# Editing a nanobody against an ArsR-type target

The target is an HTH arsR-type domain-containing protein from Loktanella.

Target sequence: MIMDENALAAAATVLHEMGGTVRLSVLCALRGGPRTVSQLQGAVDVPQALVSNHLRRLRAAGLVRSDRSPDDARIIFYSIADDRIHRVLDALSL

Starting nanobody, numbered sequentially along the chain: QVQLVETGGGLVQAGGSLRLSCAASGNTLGIILMGWYRQAPGKQRELVAAIDDDGFTFYADSVQGRFTISRDNAKNAVYLQMNSLTPEDTAVYFCNAKKVLSVRRLRFEHYWGQGTQVTVSS

Predicted complex (target, then binder):
């Protein structure tokens, strides 16, 4: 059995980033589909600047992605970018 | 079942500084955000500054650059350093803690201190 140090470090990073309570709440809100920052703020009930900061962190970690609305390019939707996130949340009964 | 104890308010001349402290006790597991609101006479209570469990901060535009919020996780305490105070900062300052009740349902509860008066004389 060979341990892959890169895979271990990547998994530890994913778990670390998911473990922030605001970020975990954001991921839970995104399970229902893509959301704008305003919609996420309403679901998590923290100042929008904090939601934006956590979204940048989640995106940098590859856990969420942002897409402009095809109907209005000024609107940005965030969505879960890594299917494993759904499976982790399921395992936590979230 | 979270108790918040505020200290540090008082009277100060314009241009001066004050440091507010708020200690949380009781069942503090699940506190996601702590911060300070203020309410001046005849005004609505407004969020002034907040800090989350990762140390990210928020400041209202009116205090940006003059106020600094910080957190001591070992003491479950937050502090508000208020510099360059003006009479417009005069208000009762309330500590607030937001605690997650259900992550699955995204339900939260707010806990409030009793408030501490800050008065800035010209």
């Amino acid at each position: 059995m060979i341990m892959d140090e890169n895979a271990l470090a990547a998994a530890a990073t994913v778990l670390h980033e998911m473990g922030g309570t605001v970020r975990l709440s954001v991921l839970c809100a995104l399970r229902g589909g893509p959301r704008t920052v305003s919609q996420l703020q309403g679901a998590v009930d923290v100042p929008q600047a904090l939601v934006s900061n956590h979204l940048r962190r989640l995106r940098a970690a590859g856990l969420v992605r942002s897409d402009r609305s095809p109907d209005d390019a000024r609107i940005i939707f965030y969505s879960i970018a890594d299917d494993r996130i759904h499976r982790v949340l399921d395992a936590l009964s979230l | 079942q979270v108790q918040l104890v505020e200290t540090g308010g008082g009277l100060v001349q314009a241009g001066g500084s004050l440091r507010l402290s708020c200690a949380a006790s009781g069942n503090t597991l699940g506190i996601i955000l702590m911060g300070w609101y203020r309410q001046a006479p005849g005004k609505q209570r407004e969020l002034v500054a907040a800090i989350d469990d990762d140390g990210f901060t928020f400041y209202a535009d009116s205090v940006q650059g003059r106020f600094t919020i910080s957190r001591d996780n070992a003491k479950n305490a937050v502090y508000l350093q208020m510099n360059s105070l003006t009479p417009e900062d005069t208000a009762v300052y309330f500590c607030n803690a937001k605690k997650v009740l259900s992550v699955r349902r995204l339900r939260f509860e707010h806990y409030w201190g009793q408030g501490t008066q800050v008065t800035v004389s010209s």

Every structure here is a prediction, and every statement about binding is computed from those structures rather than measured.

## Contacts across the three CDRs

Q: The binder's H110, in CDR3, only grazes target D45. What does H110A do?

A: Predicted binding is about the same, so the starting design stays. A110 has no steady target contact, and binder K98 loses its hydrogen bond to the backbone of target V44. Neither contact seems essential.

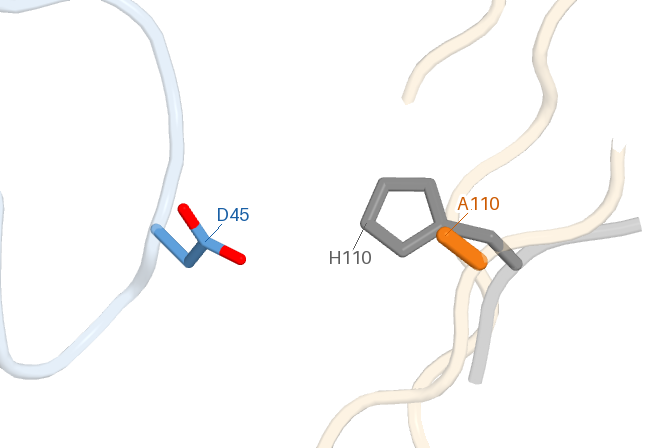
H110A is shown near target D45, with the old side chain gray, the new one orange and target residues blue. Throughout, dashed lines are the polar contacts of just the one model drawn; the discussion ignores those that don't recur across predictions.

Q: In CDR1, binder I32 rests against target T21. How does I32V fare?

A: The edit is predicted to be harmless but is not kept. V32 still meets T21, so the carbon it lacks probably contributes little.

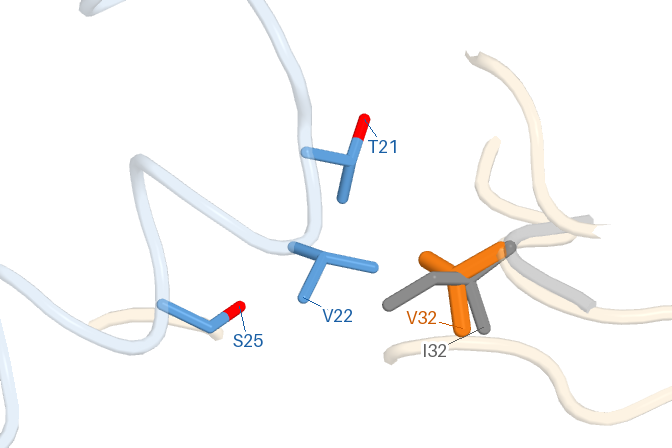
I32V is shown with target T21, V22 and S25.

Q: Binder R104, in CDR3, lies against L94, the target's last residue. What follows from R104Y?

A: Predicted binding is weaker, and arginine stays. Y104 also touches L94, so the contacts do not explain the loss. A rigid ring may be harder to accommodate here.

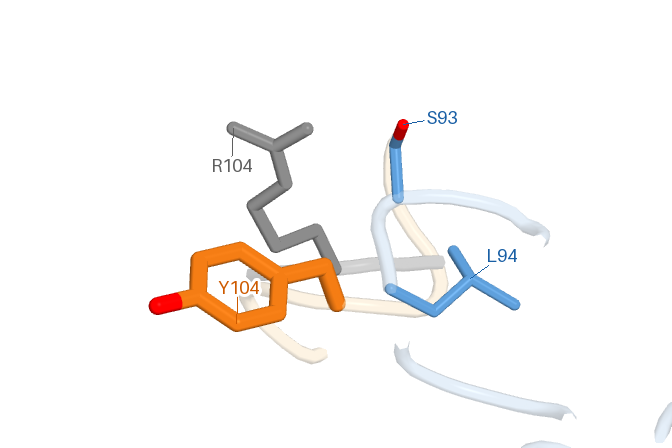
R104Y is shown beside target S93 and L94.

Q: Binder T57, in CDR2, just brushes target L50. What is the effect of T57Y?

A: This candidate comes out level in the prediction and is set aside. Y57 meets L50 just as lightly, suggesting that the added bulk finds little target surface to cover.

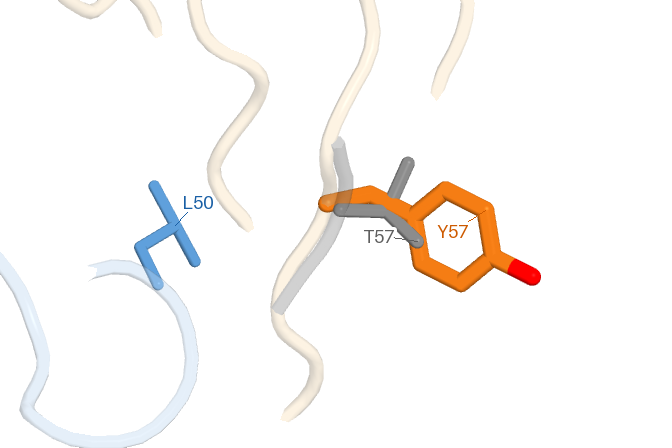
T57Y is shown near target L50.

Q: In CDR3, binder V103 contacts target C28 and L94. How does V103L compare?

A: It is predicted to strengthen binding and becomes the best design so far. L103 keeps both contacts and adds target L24 and S25. Leucine reaches one carbon farther than valine and probably covers this largely nonpolar helix patch more fully. Elsewhere, binder D52 gains contact with target V22 and binder D53 settles against target T21, while binder L106 loses target S25.

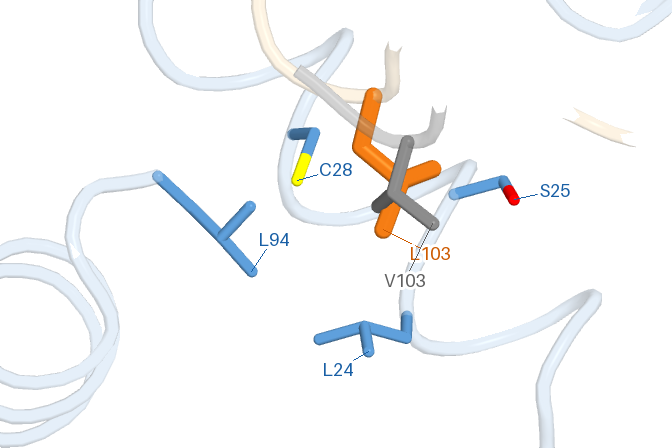
V103L is shown among target L24, S25, C28 and L94.

Q: With L103 in place, binder R104 still meets target L94. What does R104S do?

A: The prediction shows no real change, and R104 remains. S104 also contacts L94, so arginine's length and charge appear unnecessary. Together with the tyrosine result, this suggests that the position accepts a small or flexible side chain more readily than a ring.

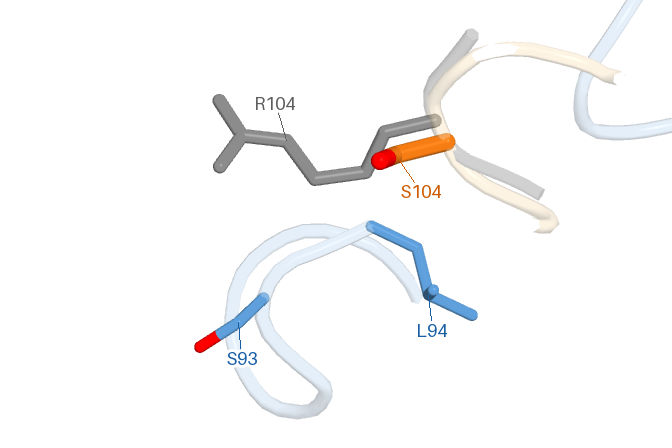
R104S is shown beside target S93 and L94.

## CDR2 and the target surface from L50 to R57

Q: Binder D52 touches target V22 and hydrogen bonds to target H54. What happens with D52N?

A: Predicted binding is much weaker, and the edit is dropped. The complex can no longer be modelled with confidence, so there are no reliable new contacts to read. Asparagine is nearly the size of aspartate, but it is neutral and replaces an accepting oxygen with a hydrogen-bond donor. The site may depend on the charge or on having both oxygens.

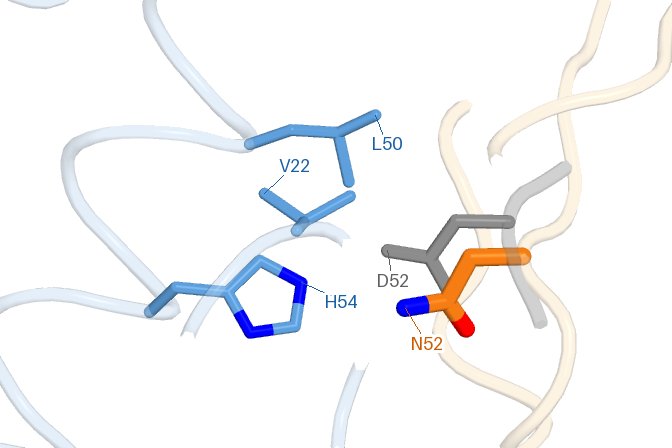
D52N is shown with target V22, L50 and H54.

Q: Binder T57 still sits at the fringe of target L50. How does T57S fare?

A: It is predicted to be harmless, with no gain to carry forward. S57 keeps the same faint contact. Since larger and smaller side chains both make little difference, this position probably contributes little to the interface.

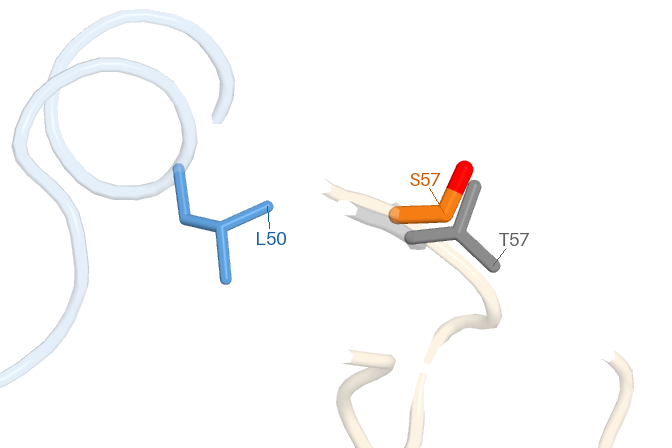
T57S is shown near target L50.

Q: Binder F56 now lies against target H54 and R57. What follows from F56Y?

A: The candidate comes out ahead in the prediction, and Y56 joins L103 in the best design so far. The ring now contacts target N53 and H54, while binder R104 loses its contact with target L94. The added hydroxyl may suit these polar surroundings better than a bare phenyl ring, although no new hydrogen bond appears and the contacts leave the cause uncertain.

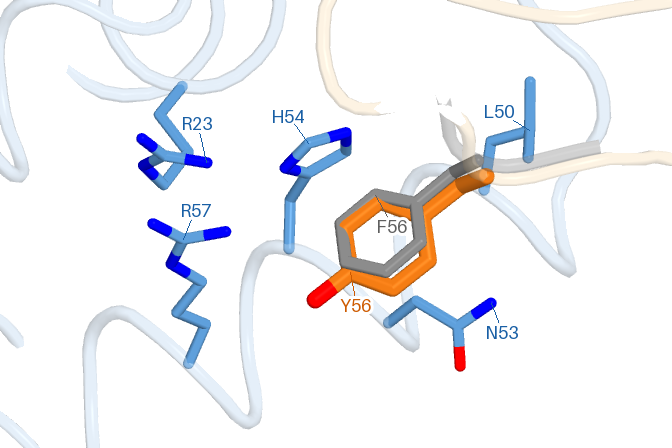
F56Y is shown with target R23, L50, N53, H54 and R57.

## CDR1 and the target helix at T21

Q: Binder I32 still has target T21 as its one partner. What is the effect of I32F?

A: Predicted binding is stronger, so F32 is carried forward with Y56 and L103. The ring touches target T21, V22 and V46, linking the helix to a nearby loop. It probably covers nonpolar surface that isoleucine and valine cannot reach. Binder R104 regains target L94 and binder L106 regains target S25. Meanwhile binder D52 loses target V22, and binder D53 no longer rests against target T21, though it still hydrogen bonds there.

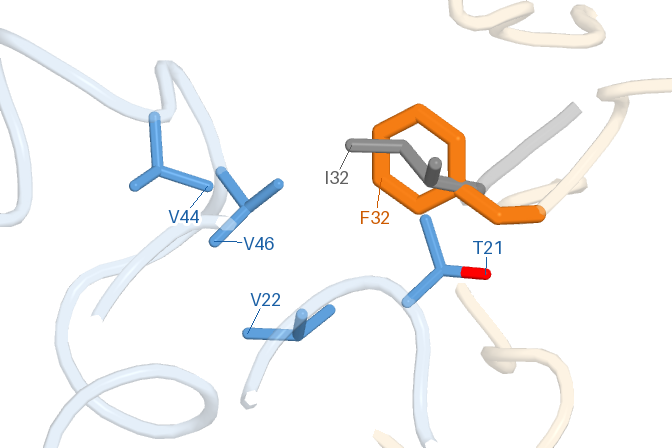
I32F is shown among target T21, V22, V44 and V46.

## The CDR2 aspartates and the CDR3 tip

Q: Binder D52 retains its hydrogen bond to target H54. How does D52W compare?

A: It is predicted to be very harmful, and aspartate stays. The prediction yields no trustworthy arrangement of the complex. Tryptophan's bulk may add to the problem, but similarly sized asparagine also fares badly in place of aspartate, so the shared cause is more likely the missing carboxylate.

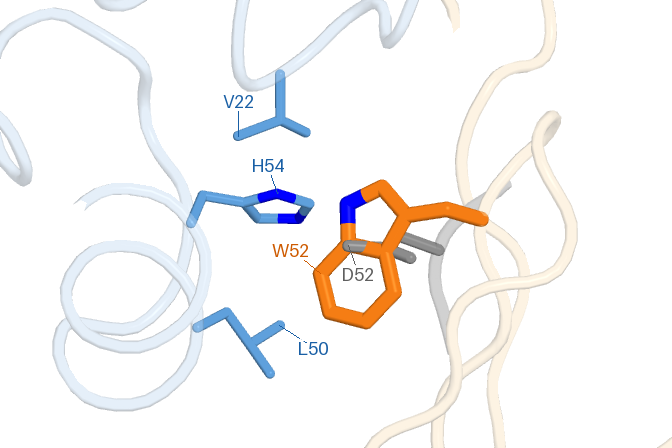
D52W is shown with target V22, L50 and H54.

Q: Binder R104 touches target L94 again. What does R104S do now that F32 and Y56 are present?

A: Predicted binding is essentially unchanged, and the edit is not adopted. S104 keeps the L94 contact, as it does in the earlier background, which supports the idea that no positive charge is needed here.

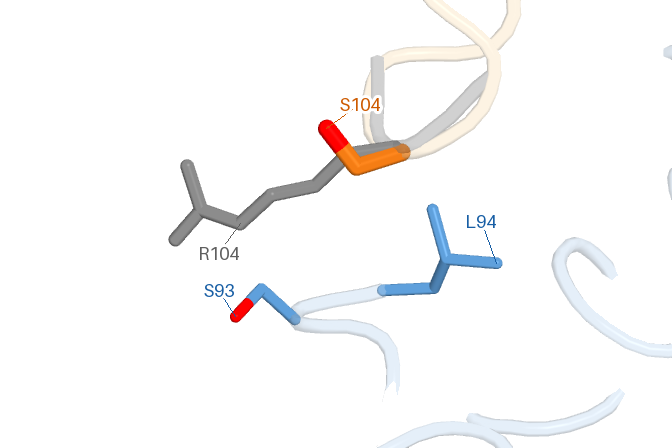
R104S is shown next to target S93 and L94.

Q: Binder D54 forms salt bridges with target R23 and R57 and rests against target H54. What happens with D54Y?

A: The candidate falls far behind in the prediction and is discarded. Y54 loses those partners, instead hydrogen bonding to the backbone of target H16 and contacting target G19 and G20. Binder D53 gains a hydrogen bond to the backbone of target T21, and binder V100 also meets T21. The ring may be too large for aspartate's place. This edit changes size and charge together, so it cannot separate their effects.

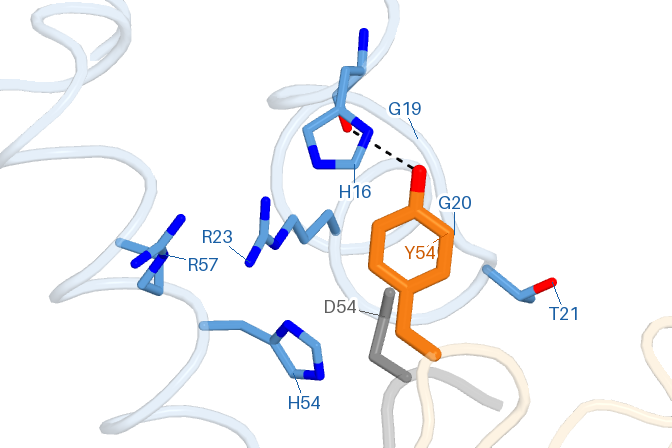
D54Y is shown with target H16, G19, G20, T21, R23, H54 and R57.

Q: Binder Y56 lies against target N53 and H54. What follows from Y56S?

A: The edit is predicted to be harmless, though Y56 stays. S56 only skims target L50 and H54, while binder F58 picks up target A49, perhaps compensating. A ring is evidently not required in this background. Serine and tyrosine share a hydroxyl, so polarity may matter more than size.

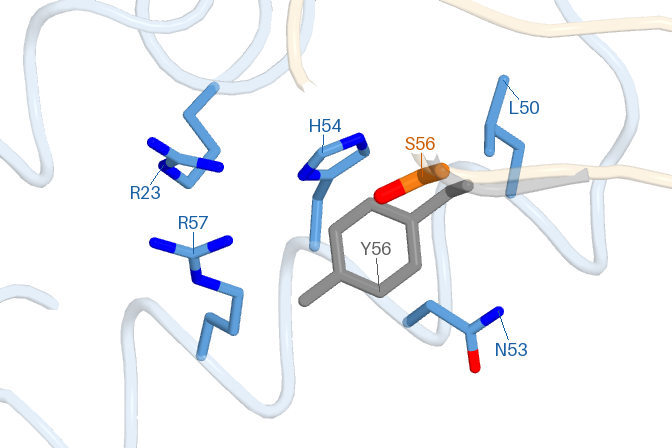
Y56S is shown with target R23, L50, N53, H54 and R57.

Q: Binder D54 still pairs with target R23 and R57 and touches target H54. How does D54T fare?

A: Predicted binding holds about steady, and D54 is retained. T54 has no salt bridges and makes only light contact with target G19, G20, R23 and H54. Binder D53 and V100 gain the same contacts with target T21 as they do with D54Y. Both edits remove the charge, so tyrosine's large predicted loss more likely comes from its bulk.

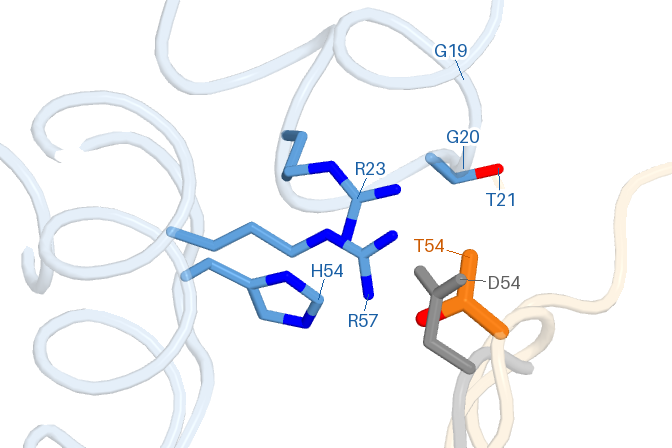
D54T is shown with target G19, G20, T21, R23, H54 and R57.

## The target loop from D45 to P47

Q: Binder F58, in CDR2, sits against target P47. What is the effect of F58Y?

A: The two designs come out about even in the prediction, so F58 stays. Y58 keeps P47 and adds target L50. Either ring can lie against proline, and the extra contact seems to add little.

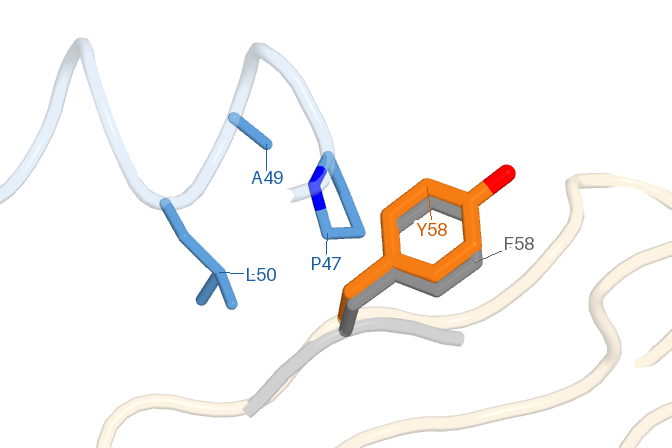
F58Y is shown with target P47, A49 and L50.

Q: In CDR3, binder K98 hydrogen bonds to the backbone of target V44 and D45, and it both rests against D45 and forms a salt bridge with it. What does K98R do?

A: It is predicted to be harmless and is not carried forward. R98 keeps only the hydrogen bond to the D45 backbone. The contacts do not explain why the losses cost so little, though the retained positive charge may still suit this acidic spot.

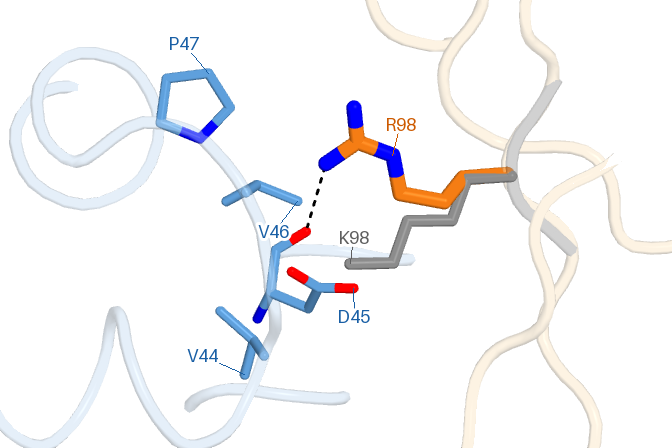
K98R is shown with target V44, D45, V46 and P47.

## What this target wants from a binder

The best design overall is I32F+F56Y+V103L. Its predicted binding is much stronger than that of the starting design, and its interface is modelled with confidence.

Final sequence: QVQLVETGGGLVQAGGSLRLSCAASGNTLGIFLMGWYRQAPGKQRELVAAIDDDGYTFYADSVQGRFTISRDNAKNAVYLQMNSLTPEDTAVYFCNAKKVLSLRRLRFEHYWGQGTQVTVSS

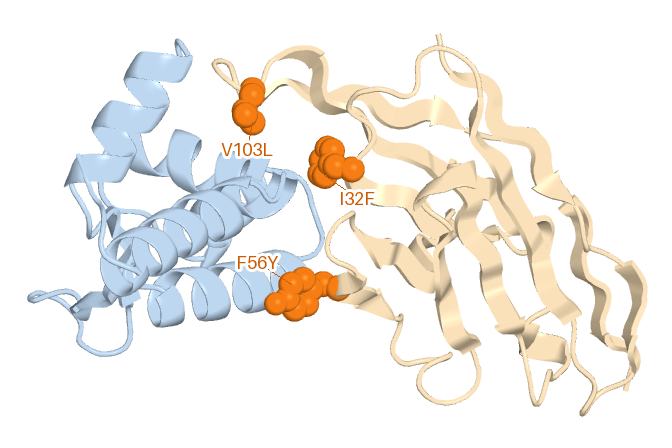
The final complex is shown with the target pale blue, the binder pale orange and the side chains that differ from the start as orange spheres.

The predictions favor fuller nonpolar coverage at two binder positions: phenylalanine at 32, against target T21, V22 and V46, and leucine at 103, against target L24, S25 and L94. They most clearly favor keeping aspartate at binder position 52, hydrogen bonded to target H54. Binder position 54 accepts a small polar side chain, charged or not. At 56, near target N53 and H54, tyrosine is favored over phenylalanine, and serine does about as well as tyrosine.

Along the target's loop, either tested ring at binder position 58 suits target P47, and lysine or arginine at 98 suits target D45. Other binder residues complete the modelled interface but are untested: L33 on target V46, framework L47 on target P47, D53 on target T21, L106 on target S25 and A29, and F108 on target V44.

The predictions argue strongly against asparagine or tryptophan at binder position 52 and tyrosine at 54, and plainly against tyrosine at 104. The edits tried at the peripheral binder positions 57 and 110 make little predicted difference.